# A nanobody interface with *Mytilus* RidA

The target is RidA from *Mytilus*.

Target sequence: MRSVLAVLILACTVQANNHYQSRKSKTPWWRHKPPCIPVTKRIIETDKAPIFNLPFSQAVLAGNTLYLSGQLGIDPVTLKLVPGGIIPETEQIFKNVGAVLEAAGGSMKDVVKVTAFLTDLTEYSSFNAVYMKFFPKKFPARSSCQVVAISQGAQLEIDVIAVIDKC

Starting nanobody (each chain is numbered sequentially): EVQLVESGGGLVQAGGSLGLSCSASGLTFSIYINGWYRQAPGKQREFVARIYESGRTLYADTVKGRFTISRDNAKNTVYLQMNSLKPEDTAVYYCSSLLGMSEEYWGQGTLVTVSS

Structure prediction before any mutation:
């Protein structure tokens, strides 16, 4: 009676200790650093968003995280800023962002961070009104600030980070 | 001084073909985005075709399959081969060159008239 219980307790401790030792390491198996697993990187490109001969990609997909280059309200066909100021620029920016997201296998719902650069913060309410058409709920994180100038005399530039999760 | 000069415009019957060329002086086409645009009377200028440094091409939907843009970097020349021409292709055709986002040059234009 006593010997059977003592053997079972000892066997459990011996089995746990043997599992610990079998990993062939100077450190415990739960402390062993995994090997470096490189993150895959893919260049995203689509002709449904503006393409220039400049030293940047429209986006880079690193694992499941998509980093978009800053977008202007530029028509991808004409390569010109759309006329009419902040409202049409915001609309065209999110068309361009949407096209890049689609090329990466995502959509606007995958956006987790927006950075907005405005040349004039008095336009902030007009920008927000259009912005909410593209992000009606579950808003991404956002930063915004005023800058001195943007390419082509644009009033708005938007930088986006998305997480494209297959689950 | 940068100059872009178009040539090859003229009168052609519907269904016909015409080749345009654009020669540059004062710049090297190989680092530019080169393009063709057109403007019909009373209309806004519209995009026709573009060729990138990489050789990637883009076409307006209205010309896709009928027009072909190409570039000869050794001759510093961009071409537009126009096939299956329609009367609605009648316009002044302009060559363009873009470096970066804003350094842009235009030719004077060449008239293409497509008769029915």
């Amino acid at each position: 009676m006593r010997s059977v219980l003592a053997v079972l307790i000892l066997a459990c401790t011996v089995q746990a200790n043997n599992h610990y030792q079998s990993r062939k390491s100077k450190t415990p198996w739960w402390r062993h650093k995994p090997p470096c697993i490189p993150v895959t990187k893919r260049i995203i490109e689509t002709d449904k968003a503006p393409i220039f001969n400049l030293p940047f990609s429209q986006a880079v997909l690193a694992g499941n995280t998509l980093y978009l280059s800053g977008q202007l309200g530029i028509d991808p066909v004409t390569l010109k800023l759309v006329p009419g100021g902040i409202i049409p620029e915001t609309e065209q920016i999110f068309k361009n962002v949407g096209a890049v997201l689609e090329a990466a296998g995502g959509s606007m719902k995958d956006v987790v961070k927006v950075t907005a650069f405005l040349t004039d913060l008095t336009e902030y309410s007009s920008f927000n009104a259009v912005y909410m058409k593209f992000f009606p709920k579950k808003f991404p994180a956002r930063s915004s600030c005023q800058v001195v100038a943007i390419s082509q005399g644009a009033q708005l530039e938007i930088d986006v980070i998305a997480v494209i999760d297959k689950c | 001084e940068v100059q872009l000069v178009e040539s090859g415009g003229g009168l052609v019957q519907a269904g016909g073909s015409l080749g345009l060329s654009c020669s540059a002086s004062g710049l090297t086409f190989s680092i530019y985005i080169n393009g063709w645009y057109r403007q019909a009377p009373g209309k806004q200028r519209e995009f026709v075709a573009r060729i990138y440094e990489s050789g990637r091409t883009l076409y307006a939907d209205t010309v896709k399959g009928r027009f072909t843009i190409s570039r000869d970097n050794a001759k510093n020349t961009v071409y537009l081969q126009m096939n299956s021409l329609k009367p609605e292709d009648t316009a002044v055709y302009y060559c363009s060159s873009l470096l970066g986002m804003s350094e842009e040059y235009w030719g004077q234009g060449t008239l293409v008239t497509v008769s029915s």

All structures and effects on binding described here are computed predictions, and none has been measured.

## CDR3 and its neighbouring loops

The first step mutates the binder at two positions, E53→D/M101→Y, and is predicted to strengthen binding. In CDR3, M101 lies against the target's F52, L54 and S151, with its backbone hydrogen-bonded to Q152. Tyrosine keeps these contacts and also reaches the target's L72 and I74. The binder's backbone bond to the target's N53 shifts from Y32 to I31 and G100. Since residue 53 of CDR2 only grazes N53 in either form, fuller coverage of a hydrophobic patch by the ring is the likelier source of the gain. This variant becomes the incumbent.

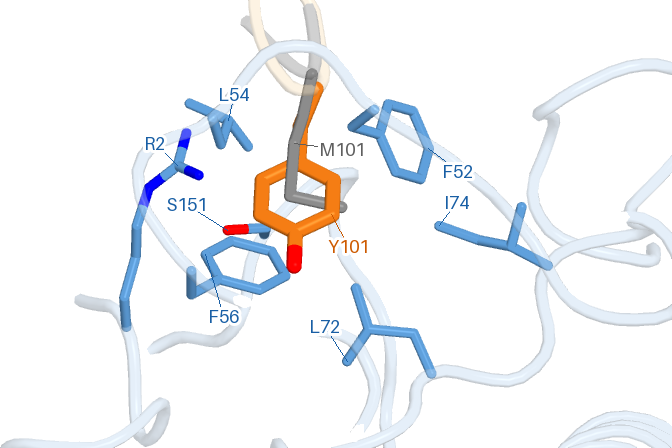
M101→Y near the target's F52, L54, L72 and I74, with the old side chain gray, the new one orange and target residues blue. Here and below, any dashes link polar atoms that lie close in one sampled model; a bond that most other predictions lack is treated as absent in the text.

With Y32→S/G100→D, computed binding goes down sharply. The binder's Y32 in CDR1 only brushes the target's N53, whereas G100 in CDR3 bonds to it through the backbone. The variant cannot be placed reliably, so its contacts are unknown. Aspartate may crowd a site suited to glycine, although losing the tyrosine could also matter.

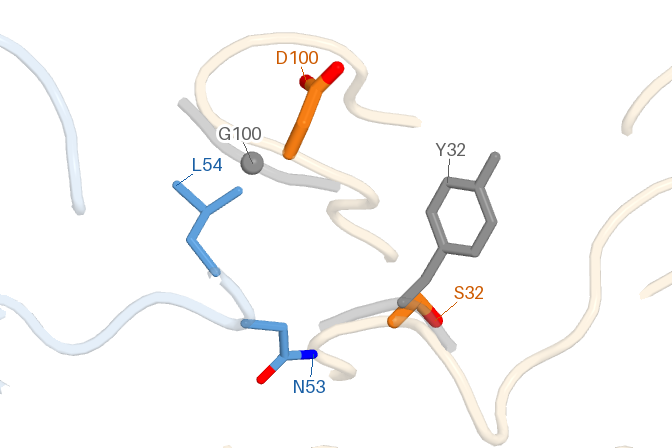
Y32→S/G100→D beside the target's N53 and L54.

## CDR2 and the surrounding contacts

Y52→F/E104→Q is predicted to diminish binding greatly. In the incumbent, Y52 of CDR2 rests on the target's I51 and hydrogen-bonds to its backbone, while E104 of CDR3 forms a salt bridge with the target's K80. These conservative mutations remove a hydroxyl and a charge, and no dependable binding mode remains. Either polar interaction could be important.

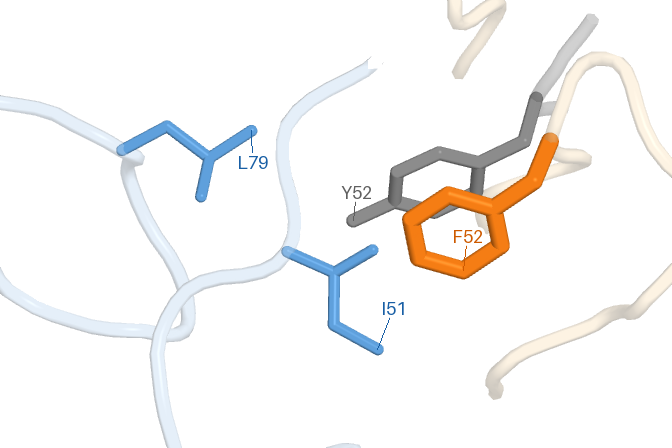
The binder's Y52→F near the target's I51 and L79.

R50→S/Y52→I is also far inferior by the score. The binder's R50 in CDR2 lies along the target's L79 and bonds to the backbone of V77, a reach that serine probably cannot match. Isoleucine at 52 offers neither a ring nor a side-chain hydrogen bond. The orientation becomes uncertain, plausibly because both CDR2 anchors are compromised.

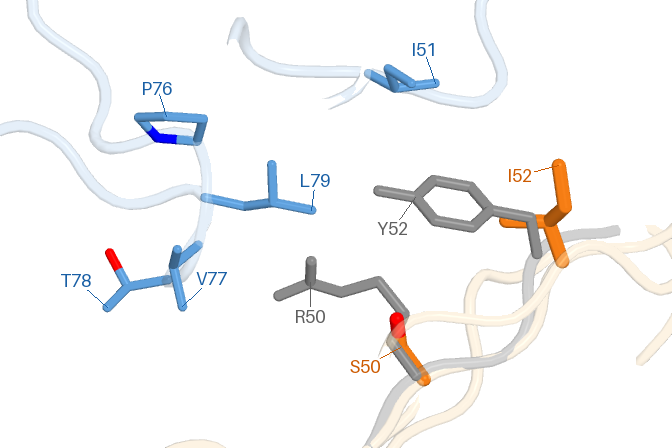
R50→S/Y52→I laid onto the earlier design's pose, near the target's I51, V77 and L79.

The next step, I33→L/G100→L, is predicted to weaken binding severely. I33 in CDR1 sits against the target's F52 and N53, and the binder's G100 also meets N53. No credible complex emerges. Leucine changes the branching at 33 and adds considerable bulk at 100, so a poor steric fit is a reasonable inference.

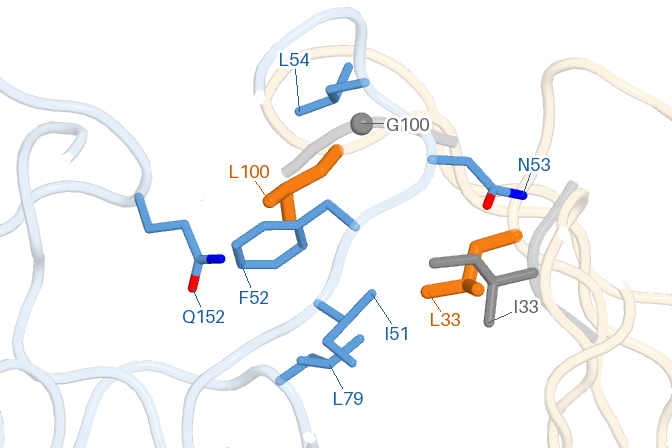
I33→L/G100→L around the target's F52, N53 and L54.

Computed binding falls steeply with Y52→E/R56→L, and the binder has no well-defined placement. R56 in CDR2 forms salt bridges with the target's E45 and D47, which leucine cannot do. Glutamate at 52 also replaces the ring covering the target's I51. Together they make CDR2 more negative opposite an acidic stretch, which is probably unfavourable.

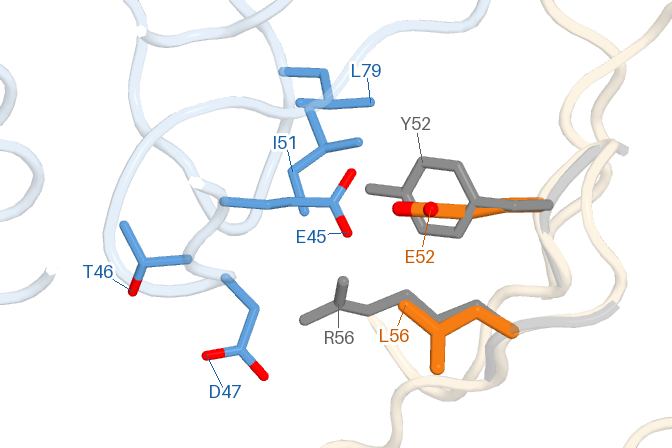
Y52→E/R56→L laid onto the earlier design's pose, near the target's E45, D47 and I51.

Y52→F/Y101→I is predicted to diminish binding markedly. The binder again loses the hydroxyl that can bond to the target's I51 backbone, and the shorter isoleucine is unlikely to span the patch from the target's F52 to I74. With no trustworthy structure, these costs cannot be separated.

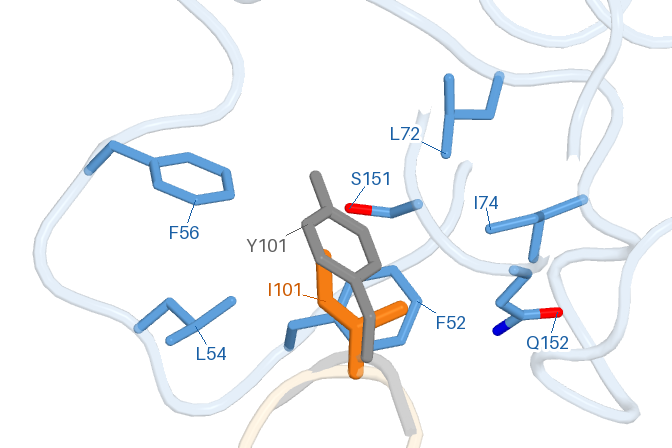
Y101→I among the target's F52, L54, L72 and I74.

## CDR1 and CDR3 around the target's N53

By the score, I31→V/I33→Y is far inferior to the incumbent. I31 in CDR1 binds the target's N53 through its backbone, which valine could in principle also do. Tyrosine at 33 is the greater change and may not fit where isoleucine meets the target's F52 and N53. The uncertain pose leaves this unconfirmed.

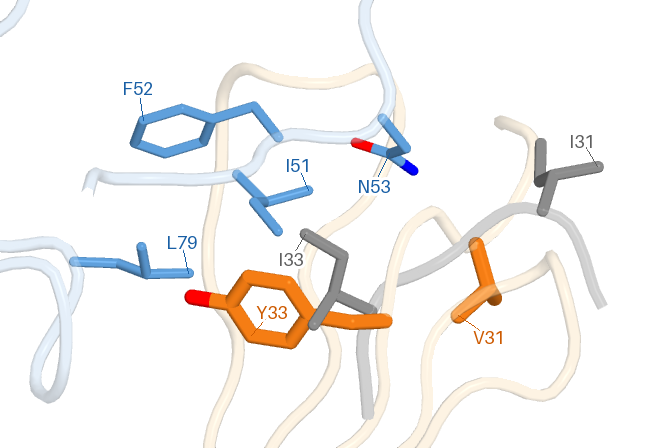
I31→V/I33→Y laid onto the earlier design's pose, near the target's F52 and N53.

I31→S/G100→V is predicted to weaken binding substantially. Both positions lose their backbone bonds to the target's N53, which S31 now only skims. V100 settles against the target's F52 and L54, while the binder's L98 and Y101 lose F52, and R56 loses its salt bridge to the target's D47. New contacts, from the binder's D53 to N53 and from Y101 to Q152, do not compensate. Valine appears to gain its hydrophobic contact at its neighbours' expense.

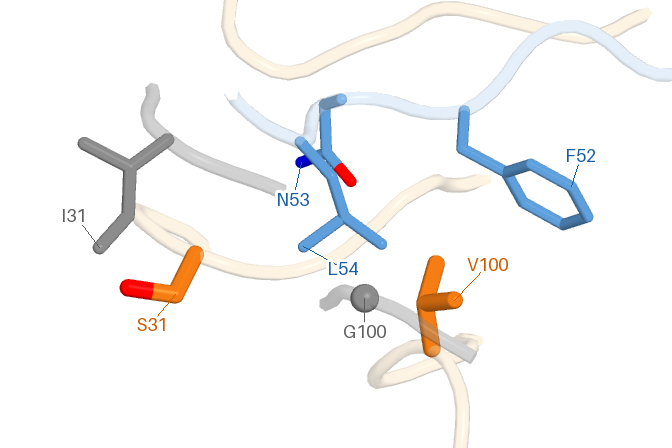
I31→S/G100→V beside the target's F52, N53 and L54.

With I31→L/E104→V, computed binding goes down. Valine cannot keep the salt bridge to the target's K80 and finds no stable partner. The binder's L31 and G100 lack the backbone bonds to the target's N53, although Y32 regains one and D53 moves against that residue. The binder's Y101 exchanges the target's I74 for F56. The binder still docks without the salt bridge, so that interaction may be helpful but not indispensable.

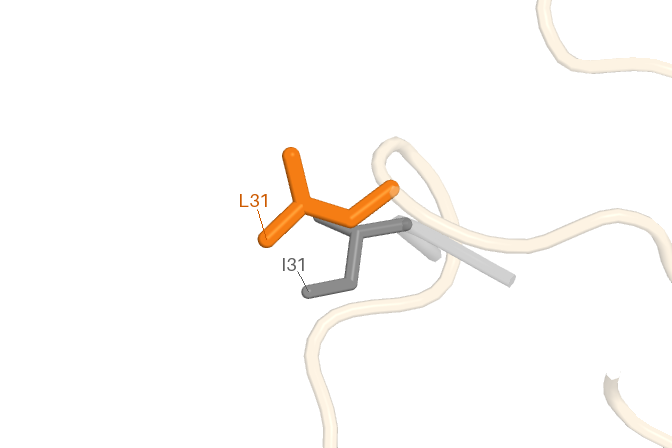
I31→L, with no target residue close enough to be drawn.

G100→M/Y101→R is predicted to diminish binding drastically, and the complex becomes poorly defined. Methionine adds bulk where glycine approaches the target's N53. Arginine brings a charge to the patch formed by the target's F52, L54, L72 and I74, where shedding its surrounding water would probably be costly.

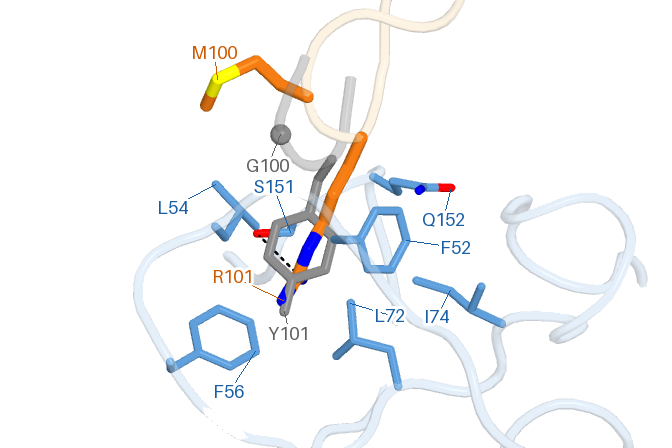
G100→M/Y101→R near the target's F52, L54, L72 and I74.

The pair Y52→K/L98→Y proves far inferior by the score. Lysine can donate a hydrogen bond but has no flat face to lay on the target's I51. L98 in CDR3 touches the target's F52 and L79, and tyrosine may be too large there. Neither explanation can be checked, as no convincing arrangement is found.

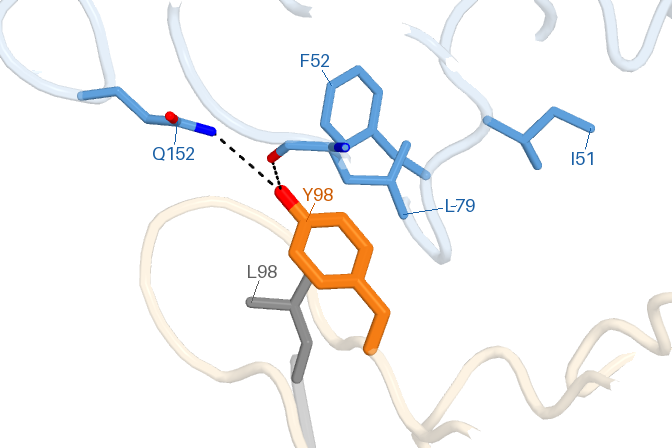
L98→Y near the target's F52 and L79.

I33→Y/G100→D is predicted to weaken binding greatly. Each mutation has already appeared in an inferior variant, and together they again leave the docking unresolved. Both enlarge binder residues adjoining the target's N53, consistent with limited room there.

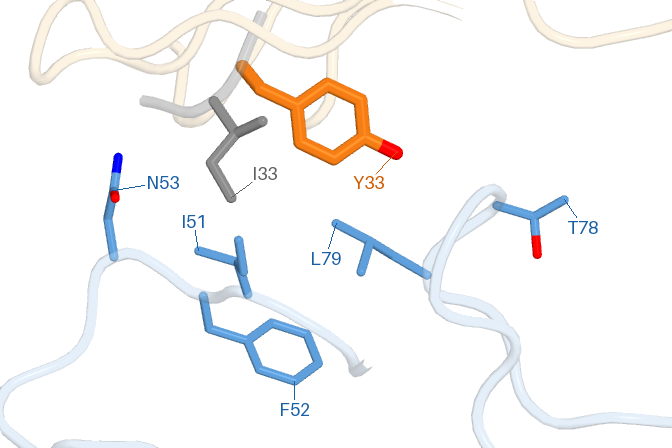
I33→Y near the target's I51, F52 and N53.

Computed binding also drops heavily for I33→M/G100→E. These flexible side chains replace the residues that meet the target's F52 and N53, yet yield no reliable fit. Flexibility does not seem to offset the added length, or the new charge at 100.

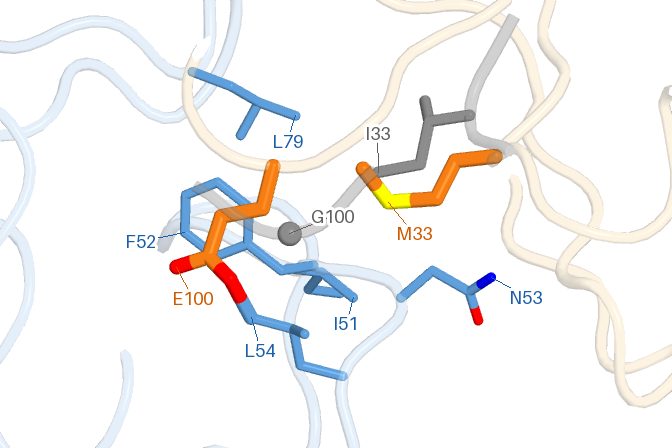
I33→M/G100→E around the target's F52, N53 and L54.

L99→F/G100→D is predicted to diminish binding strongly, with the binder's position again in doubt. L99 in CDR3 has only marginal contact with the target's N53, whereas G100 hydrogen-bonds to it. The recurring aspartate is the likelier culprit, though this step does not isolate it.

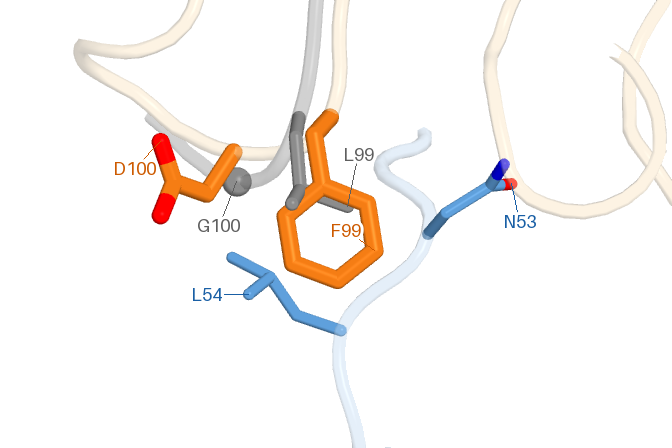
L99→F/G100→D beside the target's N53 and L54.

## CDR2 and the target's E45–N53 segment

F29→V/Y52→W is predicted to boost binding. Residue 29 in CDR1 makes no lasting contact with the target in either form. Tryptophan preserves both the contact with the target's I51 and the hydrogen bond to its backbone, presumably through the indole NH. Unlike the earlier replacements at 52, it combines a ring with a donor. Its broader face may help, but the unchanged contacts do not explain the gain, and V29 could act indirectly. Both mutations enter the incumbent.

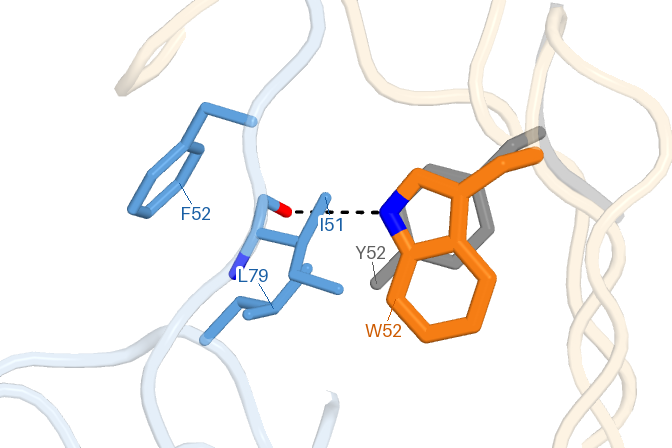
The binder's Y52→W near the target's I51, F52 and L79.

Against this incumbent, R56→K/G100→N is inferior by the score. Lysine retains the salt bridge to the target's E45 but loses the one to D47, along with arginine's close fit against E45 and I51. N100 only grazes the target's F52, N53 and L54, without glycine's backbone bond. The binder's I33, D53 and Y101 gain contacts with the target's L79, N53 and Q152, respectively, but these are insufficient. Arginine's broad guanidinium group seems better able to engage both acids.

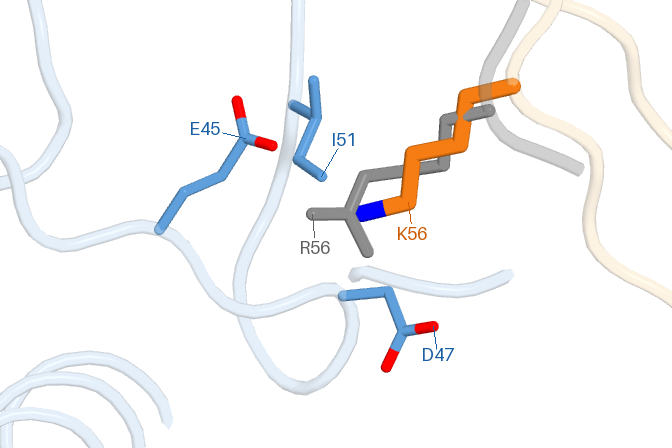
R56→K facing the target's E45, D47 and I51.

D53→H/L99→F is predicted to strengthen binding. The binder's D53 and L99 are barely in reach of the target's N53, whereas both new rings lie against it. The binder's Y101 gains contact with the target's Q152 and loses L72, and L98 leaves the target's F52. Closer enclosure of N53 plausibly outweighs these losses, although neither mutation can be credited alone. The tolerance of F99 here supports the suspicion that D100 harmed the earlier pairing. Both mutations are kept.

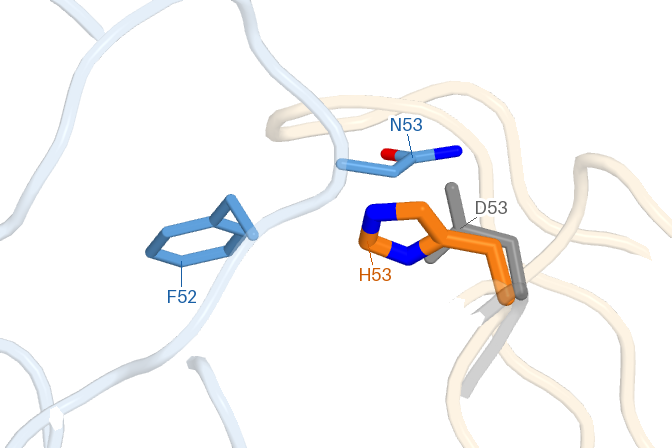
The binder's D53→H beside the target's F52 and N53.

## What the target favours

The last incumbent is the best design overall, carrying F29→V/Y52→W/E53→H/L99→F/M101→Y. It is far superior to the start by the score, although its predicted interface is only moderately confident.

Final sequence: EVQLVESGGGLVQAGGSLGLSCSASGLTVSIYINGWYRQAPGKQREFVARIWHSGRTLYADTVKGRFTISRDNAKNTVYLQMNSLKPEDTAVYYCSSLFGYSEEYWGQGTLVTVSS

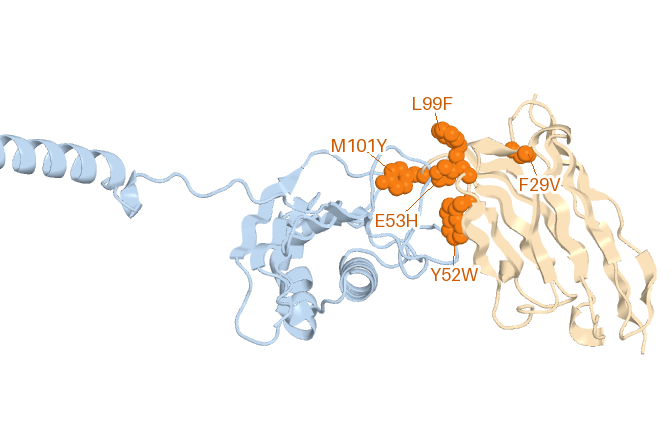
The whole final complex, with the target pale blue, the binder pale orange and side chains that differ from the start as orange spheres.

The predictions favour a binder that wraps the target's I51–L54 loop. Binder position 52 suits an aromatic hydrogen-bond donor, tryptophan or tyrosine, that covers I51 and bonds to its backbone. Position 101 suits a large, uncharged ring such as tyrosine, spread over the target's F52, L54 and I74. The target's N53 is best met by backbone bonds from I31 and G100, with I33 alongside and rings at 53 and 99.

At the margins, the favoured designs keep R56 opposite the target's E45 and D47, E104 opposite K80, and R50 reaching the backbone of V77. The binder's F47, L58 and L98 rest against the target's V77, D47 and L79, respectively.

Because all mutations come in pairs, individual preferences remain inferences. The most consistent warning is against replacing the binder's G100, since every such variant is predicted to bind more weakly. The predictions also discourage changing I31 or I33, placing a residue without both ring and donor at 52, introducing charge at 101, or giving up the salt bridges.